# Mutating a minibinder against the tyrosine-protein kinase Wzc

The starting design is a 73-residue minibinder with three helices. It lays its first helix, along with the loop leading into it, across a surface of β-strands on the target, the tyrosine-protein kinase Wzc from a Gammaproteobacteria bacterium.

Target sequence, possibly a single domain: MTLQQDKPLLLIDTADVRVAEFSLPPGQAGERHYHSNVSEYCYCLEGILSVTLEGCPRKTLSPGERQLIPAGVPHQVANTGEVSCRYLVVQGVGVFDFIRCADTTVSD

Starting binder: MDEDDFSFSGISPESYDVAVKFYIKLLKAKKSKKSSKSKRARKIFRFFLIGAIFPSASLFLLVLILFKRALSQ

In silico complex, binder last:
Amino acid sequence: MTLQQDKPLLLIDTADVRVAEFSLPPGQAGERHYHSNVSEYCYCLEGILSVTLEGCPRKTLSPGERQLIPAGVPHQVANTGEVSCRYLVVQGVGVFDFIRCADTTVSD
Amino acid sequence: MDEDDFSFSGISPESYDVAVKFYIKLLKAKKSKKSSKSKRARKIFRFFLIGAIFPSASLFLLVLILFKRALSQ
Repeated sequence: MTLQQDKPLLLIDTADVRVAEFSLPPGQAGERHYHSNVSEYCYCLEGILSVTLEGCPRKTLSPGERQLIPAGVPHQVANTGEVSCRYLVVQGVGVFDFIRCADTTVSD
Repeated sequence: MDEDDFSFSGISPESYDVAVKFYIKLLKAKKSKKSSKSKRARKIFRFFLIGAIFPSASLFLLVLILFKRALSQ
């Protein structure tokens, strides 16, 4: 799975919630990462989106389905389908960060 | 503990589910140029989300009414 993610389209950006839309071509994946203080919902809008949380089996979302990603949980999204996917990330309150796992191991 | 405790601006995940399903229908609406359809759908969805996130009941209802009117045109 190739690590590739398009730039987000930011729909809402407030102190209380951040909503962004992404797309992934077939066979592509985002970076494995976590957010220290922010929980989020990941929604599939089009195509399929596979979501892997640390310690959990991969879960595949169809349009309209969501996955809660609690703060501090490493995760990765991927398009395991044959067509482009679009998905939405809804992030709750908290100081936003982006801690990558690919170049720095977070397993201490 | 249910998900209603989360501070996603006080909006339950069920409310986001409704908004997202509405957005998906907008994205699938009658064939036109894909990029212009997607831009219109996102604009309407953004207004819908603003109403849900700022749950002043009167303002939210007004935003929903305006979205319905925009879709009818």

In the binder's leading loop, Glu3 hydrogen-bonds to target Tyr41, and Phe8 settles among target Ser39, Glu40, Tyr41, Val90, Gln91 and Gly92. Binder Pro13, Tyr16, Asp17 and Val20 then surround target Tyr43, with Asp17 also forming a salt bridge to target Arg66. Farther along the helix, binder Tyr23 meets target Glu21 and Leu45, Ile24 meets target Leu45 and Pro63, and Leu27 reaches target Arg86.

All structures and changes in binding described here are predictions, not measurements. Each variant mutates the best binder so far, the incumbent, and is compared with it.

## Aspartate 17 to methionine, arginine 42 to leucine

This pair is predicted to impair binding severely. Binder Asp17 hydrogen-bonds to target Tyr43 and pairs with target Arg66, whereas binder Arg42 has no lasting partner. The variant cannot be placed reliably on the target. Losing the carboxylate is the likelier cause, since methionine cannot form a salt bridge, but neither mutation is tested alone.

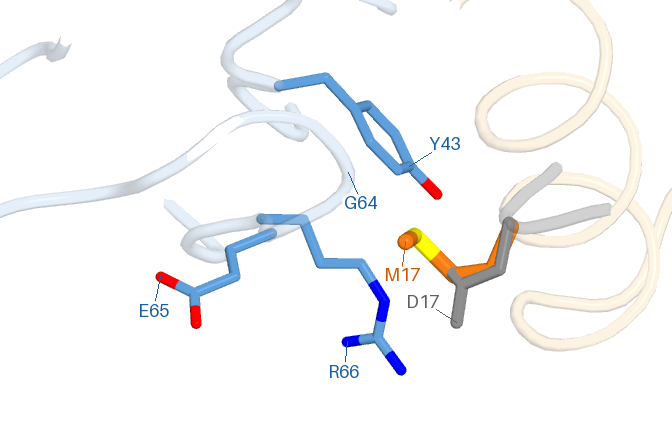
Aspartate 17 to methionine, overlaid on the incumbent's pose near target Tyr43 and Arg66, with the old side chain gray, the new one orange and target residues blue. Dashes in these pictures mark polar contacts in a single prediction; the text follows the consensus of the predictions, so the two can differ.

## Isoleucine 24 to arginine, leucine 49 to arginine

Predicted affinity decreases with the two arginines. Binder Ile24 rests against target Leu45 and Pro63, while binder Leu49 makes no consistent contact. No dependable binding mode emerges for the variant, so it is only an inference that a long, charged side chain suits this nonpolar patch poorly.

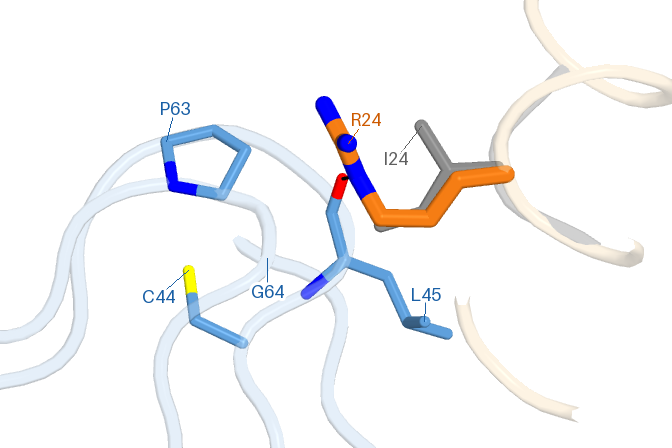
Isoleucine 24 to arginine, beside target Leu45 and Pro63.

## Serine 9 to tyrosine, aspartate 17 to tyrosine

The result is a large predicted loss, and the binder's position becomes uncertain. In the incumbent, Ser9 only grazes target Asp16 and Val17, so position 17 has more to lose. Tyrosine there could still hydrogen-bond, but it is bulky and offers target Arg66 no negative charge.

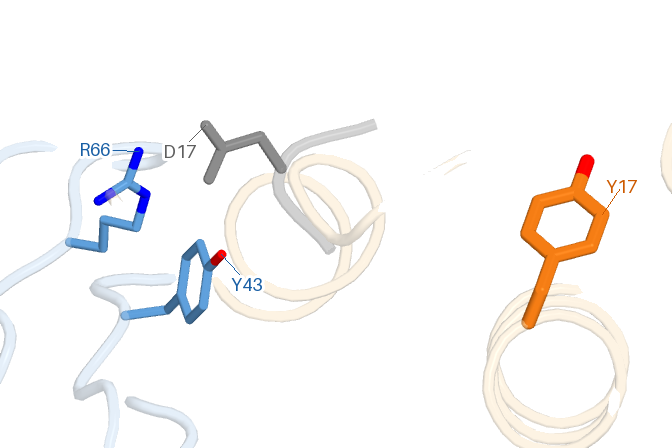
Aspartate 17 to tyrosine, superimposed on the incumbent's pose by target Tyr43 and Arg66.

## Tyrosine 16 to leucine, valine 20 to serine

Together these are predicted to destabilize the complex greatly. Both original binder residues lean on target Tyr43, and Tyr16 also reaches target Val90. Shrinking both, and making one polar, may strip nonpolar cover from the target's ring, although the variant yields no trustworthy arrangement to inspect.

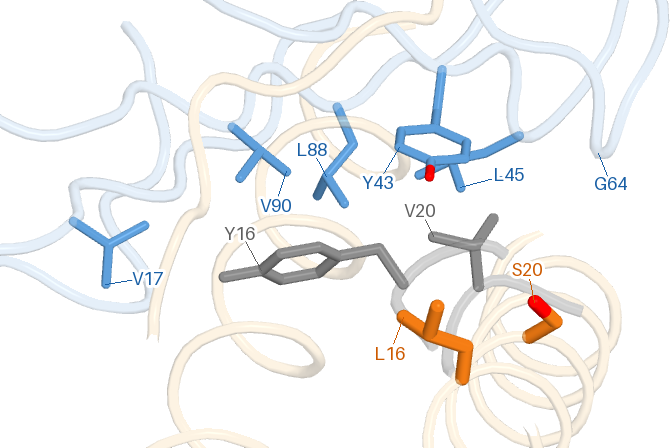
Tyrosine 16 to leucine and valine 20 to serine, placed on the incumbent's pose near target Tyr43, Leu45 and Val90.

## Glutamate 3 to glutamine, serine 38 to threonine

These mutations are predicted to be harmless, with no real gain, so the starting design remains the incumbent. Binder Gln3 drops the hydrogen bond to target Tyr41. Binder Thr38 brushes target Arg86 where serine had no regular contact, and binder Arg46 gains a hydrogen bond to the backbone of target Leu11. The bond from Glu3 seems dispensable, or at least replaceable.

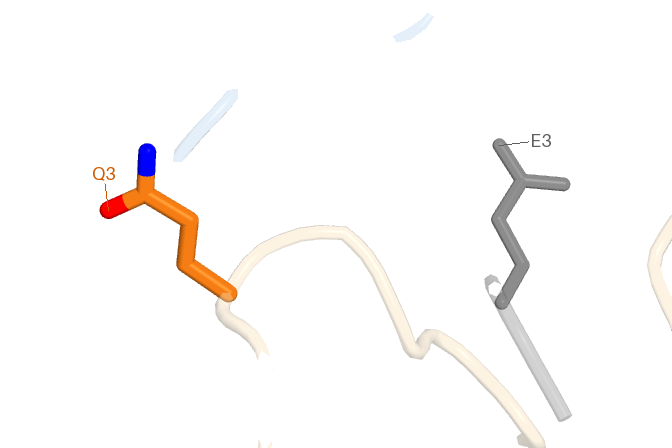
Glutamate 3 to glutamine, with the old binder overlaid on the new pose and no target residue near enough to draw.

## Aspartate 17 to glutamate, valine 20 to threonine

Predicted affinity decreases sharply. Both binder positions originally contact target Tyr43, and the variant has no well-defined placement. Glutamate keeps the charge but adds a methylene, while threonine keeps valine's shape but exchanges a methyl for a hydroxyl. The site may therefore demand exact reach at 17, a nonpolar surface at 20, or both.

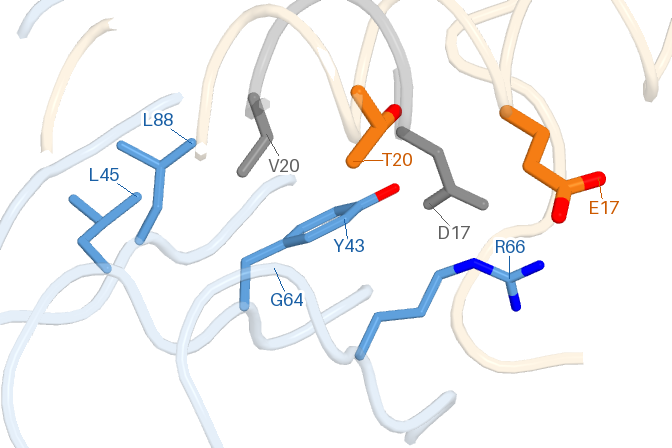
Aspartate 17 to glutamate and valine 20 to threonine, set on the incumbent's pose around target Tyr43, Leu45 and Arg66.

## Phenylalanine 8 to histidine, tyrosine 16 to phenylalanine

This combination is predicted to be harmful, and it leaves the docking in doubt. Histidine is smaller and more polar than binder Phe8, and may fill the site by target Tyr41 and Val90 less well. Binder position 16, next to target Tyr43, loses only its hydroxyl, but the two effects cannot be separated.

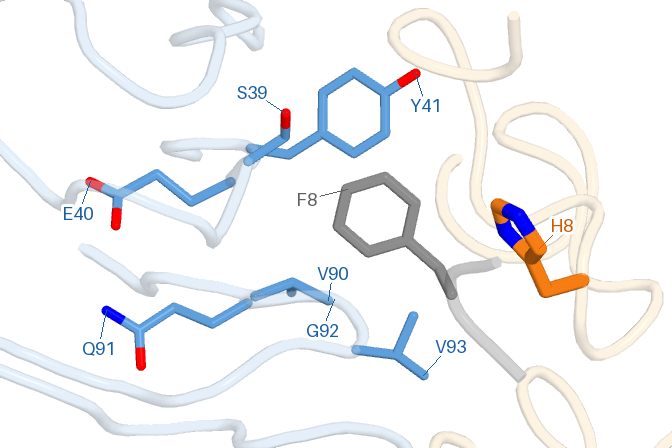
Phenylalanine 8 to histidine, overlaid on the incumbent's pose among target Ser39, Tyr41, Val90 and Gly92.

## Tyrosine 16 to leucine, phenylalanine 54 to arginine

Predicted affinity is essentially unchanged, and the pair is not kept. Binder Leu16 preserves the contacts with target Tyr43 and Val90 and adds target Tyr41, while binder Phe6 picks up target Ser39. Binder position 54 has no steady partner either way. Since leucine is tolerated here, its earlier loss alongside serine 20 probably owes more to the serine.

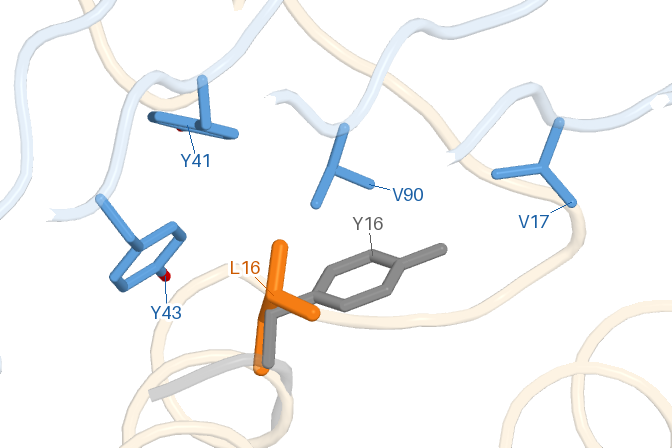
Tyrosine 16 to leucine, with target Tyr41, Tyr43 and Val90.

## Serine 38 to alanine, arginine 42 to tyrosine

These two mutations in the binder's second helix are predicted to impair binding. Neither original residue holds a persistent contact with the target, and the variant's placement is unresolved. The contacts do not explain this loss.

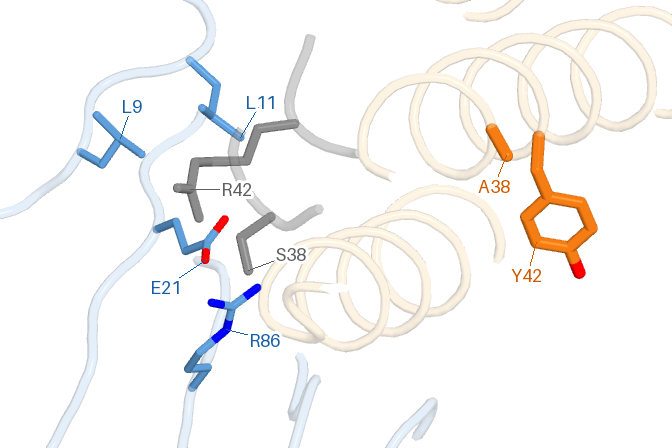
Serine 38 to alanine and arginine 42 to tyrosine, superimposed on the incumbent's pose near target Leu9, Leu11, Glu21 and Arg86.

## Aspartate 17 to tryptophan, phenylalanine 45 to tryptophan

The two tryptophans bring a large predicted loss, with no credible bound arrangement. Binder Phe45 has no regular contact to give up. At position 17, a big neutral indole replaces the small carboxylate that links target Tyr43 and Arg66. Every replacement of binder Asp17 so far accompanies a severe loss, which implicates it even though a second mutation is always present.

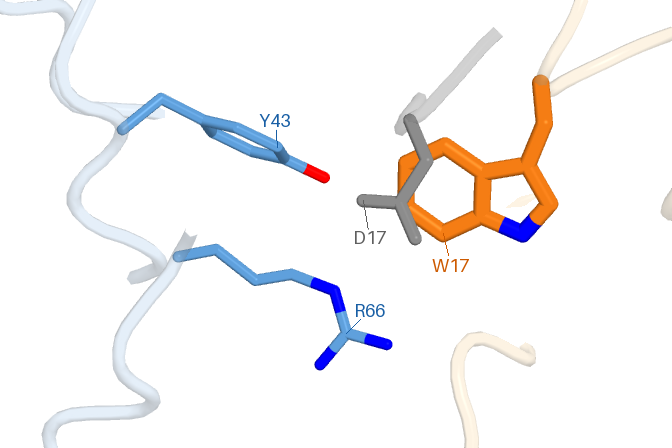
Aspartate 17 to tryptophan, placed on the incumbent's pose beside target Tyr43 and Arg66.

## Glutamate 3 to threonine, leucine 27 to methionine

This variant is predicted to be harmless but no better, so the incumbent stays. Binder position 3 again loses its hydrogen bond to target Tyr41. Binder Met27 only skims target Leu45 and Arg86, where leucine sat against the arginine, and binder Gln73 gains a hydrogen bond to that same arginine. Small losses and gains may cancel.

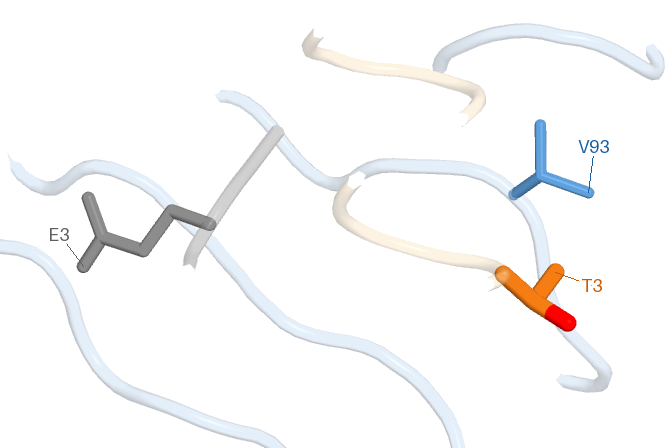
Glutamate 3 to threonine near target Val93, with the old binder overlaid on the new pose.

## Phenylalanine 6 to valine, valine 20 to tyrosine

These mutations are predicted to be very harmful. Binder Phe6 has only glancing contact with target Tyr41 and Leu68, whereas binder Val20 sits directly against target Tyr43. A tyrosine ring may not fit the space a valine occupies, though the variant's geometry is too uncertain to confirm crowding.

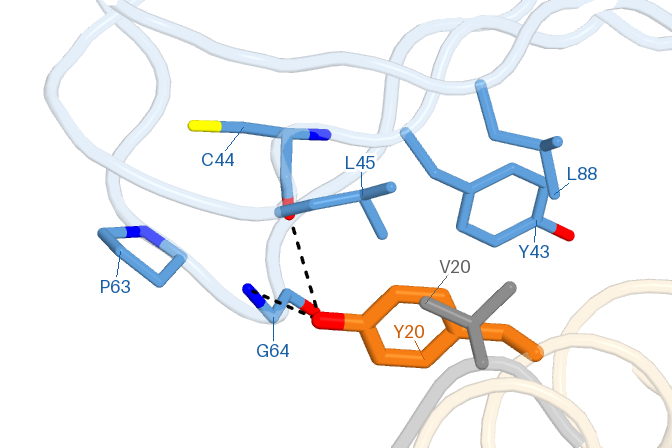
Valine 20 to tyrosine, among target Tyr43, Leu45, Pro63 and Leu88.

## Proline 13 to alanine, phenylalanine 47 to glutamate

This pair is predicted to improve binding greatly, and the variant becomes the incumbent. Binder Ala13 does what proline did, touching target Tyr41 and Arg66 and hydrogen-bonding through its backbone to target Tyr43. Binder position 47 has no stable contact before or after, and binder Phe8 trades target Val90 for Leu68.

Such modest shifts hardly explain the gain. Alanine may let the first helix settle more comfortably, or glutamate may favor the binder's fold, but neither mutation can take the credit alone.

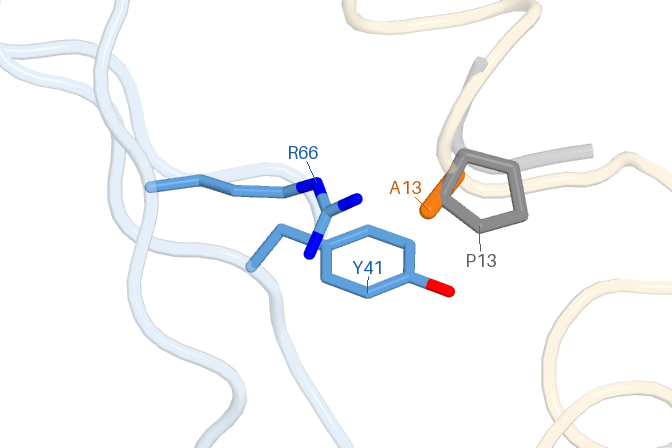
Proline 13 to alanine, next to target Tyr41 and Arg66.

## Aspartate 2 to histidine, glutamate 14 to glutamine

Predicted affinity increases, and both mutations join Ala13 and Glu47 in the new incumbent. Binder Asp2 lightly touches target Leu68, but His2 has no lasting contact, nor does either residue at binder position 14. Removing two negative charges might help through longer-range electrostatics; the direct contacts offer no explanation.

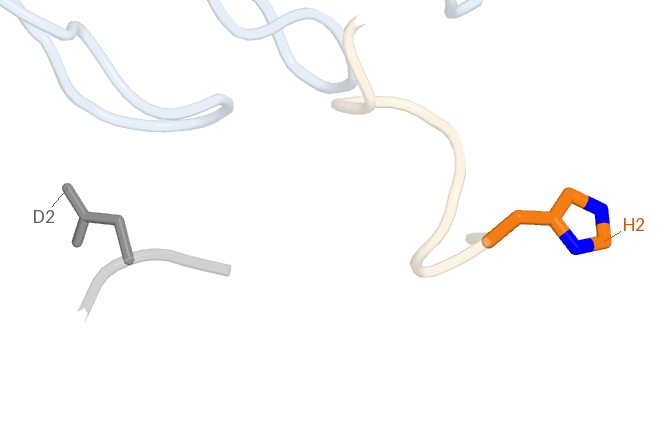
Aspartate 2 to histidine, with the old binder superimposed on the new pose and no target residue within drawing range.

## Serine 58 to methionine, arginine 69 to histidine

These third-helix mutations are predicted to destabilize the complex severely. In the incumbent, Arg69 lies along target Leu9 and Leu11 and forms a salt bridge with target Glu21, despite the nearby positive charge of target Arg86. Binder Ser58 just brushes target Ile12, Thr14, Asp16 and Val17. The variant cannot be positioned with any assurance. Histidine probably lacks the reach and charge for the bridge, and methionine may crowd its neighbors.

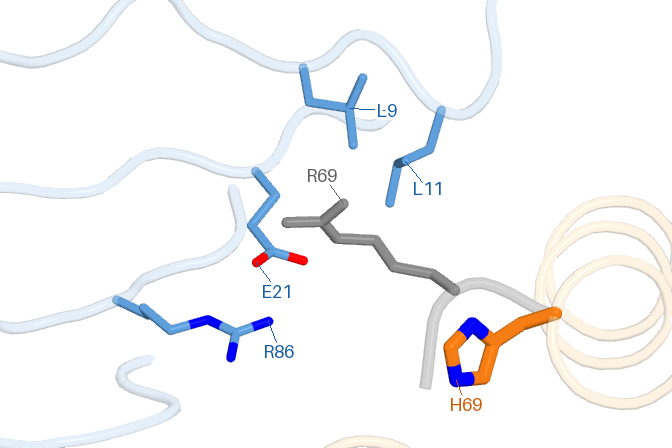
Arginine 69 to histidine, set on the incumbent's pose by target Leu9, Leu11, Glu21 and Arg86.

## Serine 9 to glycine, isoleucine 24 to valine

The outcome is a predicted loss. Binder Val24 retains isoleucine's contacts with target Leu45 and Pro63. The incumbent's Ser9 rests on target Asp16, whereas Gly9 merely grazes that residue and its neighbor Val17. Binder Ala13 loses its hydrogen bond to target Tyr43 and its contact with target Arg66, and binder Ile65 leaves target Leu11, although binder Leu27 gains target Leu45. A looser loop or a smaller side chain at 24 may shift how the binder sits.

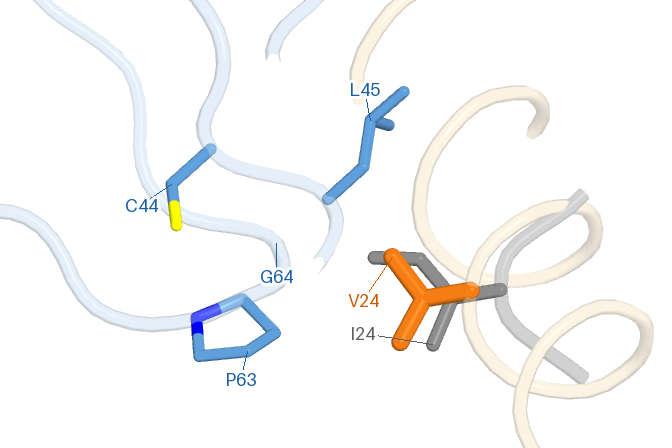
Isoleucine 24 to valine, beside target Leu45 and Pro63.

## Phenylalanine 6 to tyrosine, isoleucine 24 to valine

Predicted affinity decreases here too. The incumbent's Phe6 lies against target Ser39, while Tyr6 makes only faint contact with target Val93. Binder Val24 again keeps target Leu45 and Pro63. Its presence in two losses suggests that isoleucine's extra carbon matters, though the loop mutations could account for both.

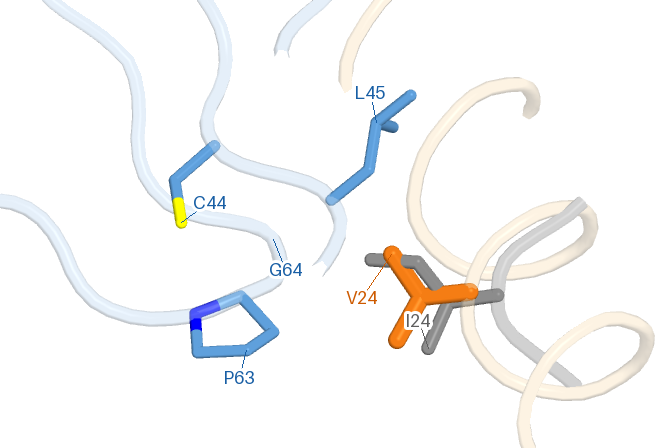
Isoleucine 24 to valine, with target Cys44, Leu45, Pro63 and Gly64.

## The resulting design and what the target favors

The best design carries four mutations: aspartate 2 to histidine, proline 13 to alanine, glutamate 14 to glutamine and phenylalanine 47 to glutamate. It shows a large predicted gain over the start, and its interface is modelled with confidence.

Final binder: MHEDDFSFSGISAQSYDVAVKFYIKLLKAKKSKKSSKSKRARKIFREFLIGAIFPSASLFLLVLILFKRALSQ

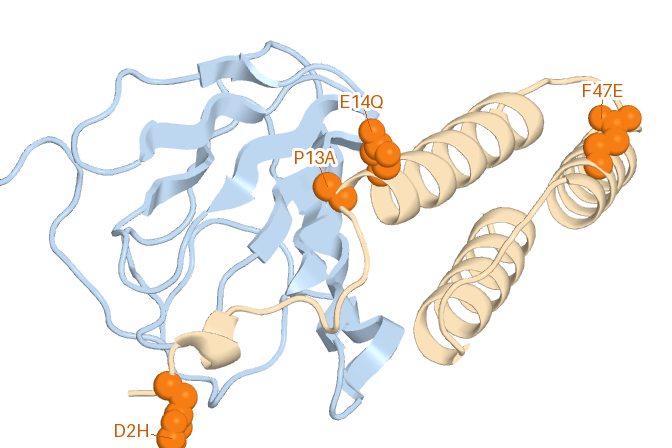
The whole final complex, with the target pale blue, the binder pale orange and side chains that differ from the start as orange spheres.

The predictions favor a binder fitted closely around target Tyr43. That means a short carboxylate at binder position 17, bonding to the tyrosine and to target Arg66, and a compact nonpolar residue such as valine at 20. Binder position 16 supplies hydrophobic bulk, apparently as either tyrosine or leucine. On the flanks, the favored design keeps Phe8 against target Tyr41 and Val90, Tyr23 bonded to target Glu21, and Ile24 on target Leu45 and Pro63.

The third helix provides another contact surface. Binder Leu61, Leu62 and Ile65 cover the nonpolar patch of target Leu11, Ile12 and Val19, and the long, positive binder Arg69 pairs with target Glu21. Binder Lys31 pairs with target Glu46, binder Gln73 bonds to target Arg86, and binder Ser7 shares a backbone hydrogen bond with target Val93. Of these, only Arg69 is probed by mutation.

Because all mutations come in pairs, individual preferences remain inferences. Still, the predictions argue against replacing binder Asp17 or Arg69, putting polar or bulky groups at 20, charging or shortening 24, or making 8 more polar. They favor leaving those side chains intact, combining alanine at 13 with glutamate at 47, and pairing histidine at 2 with glutamine at 14.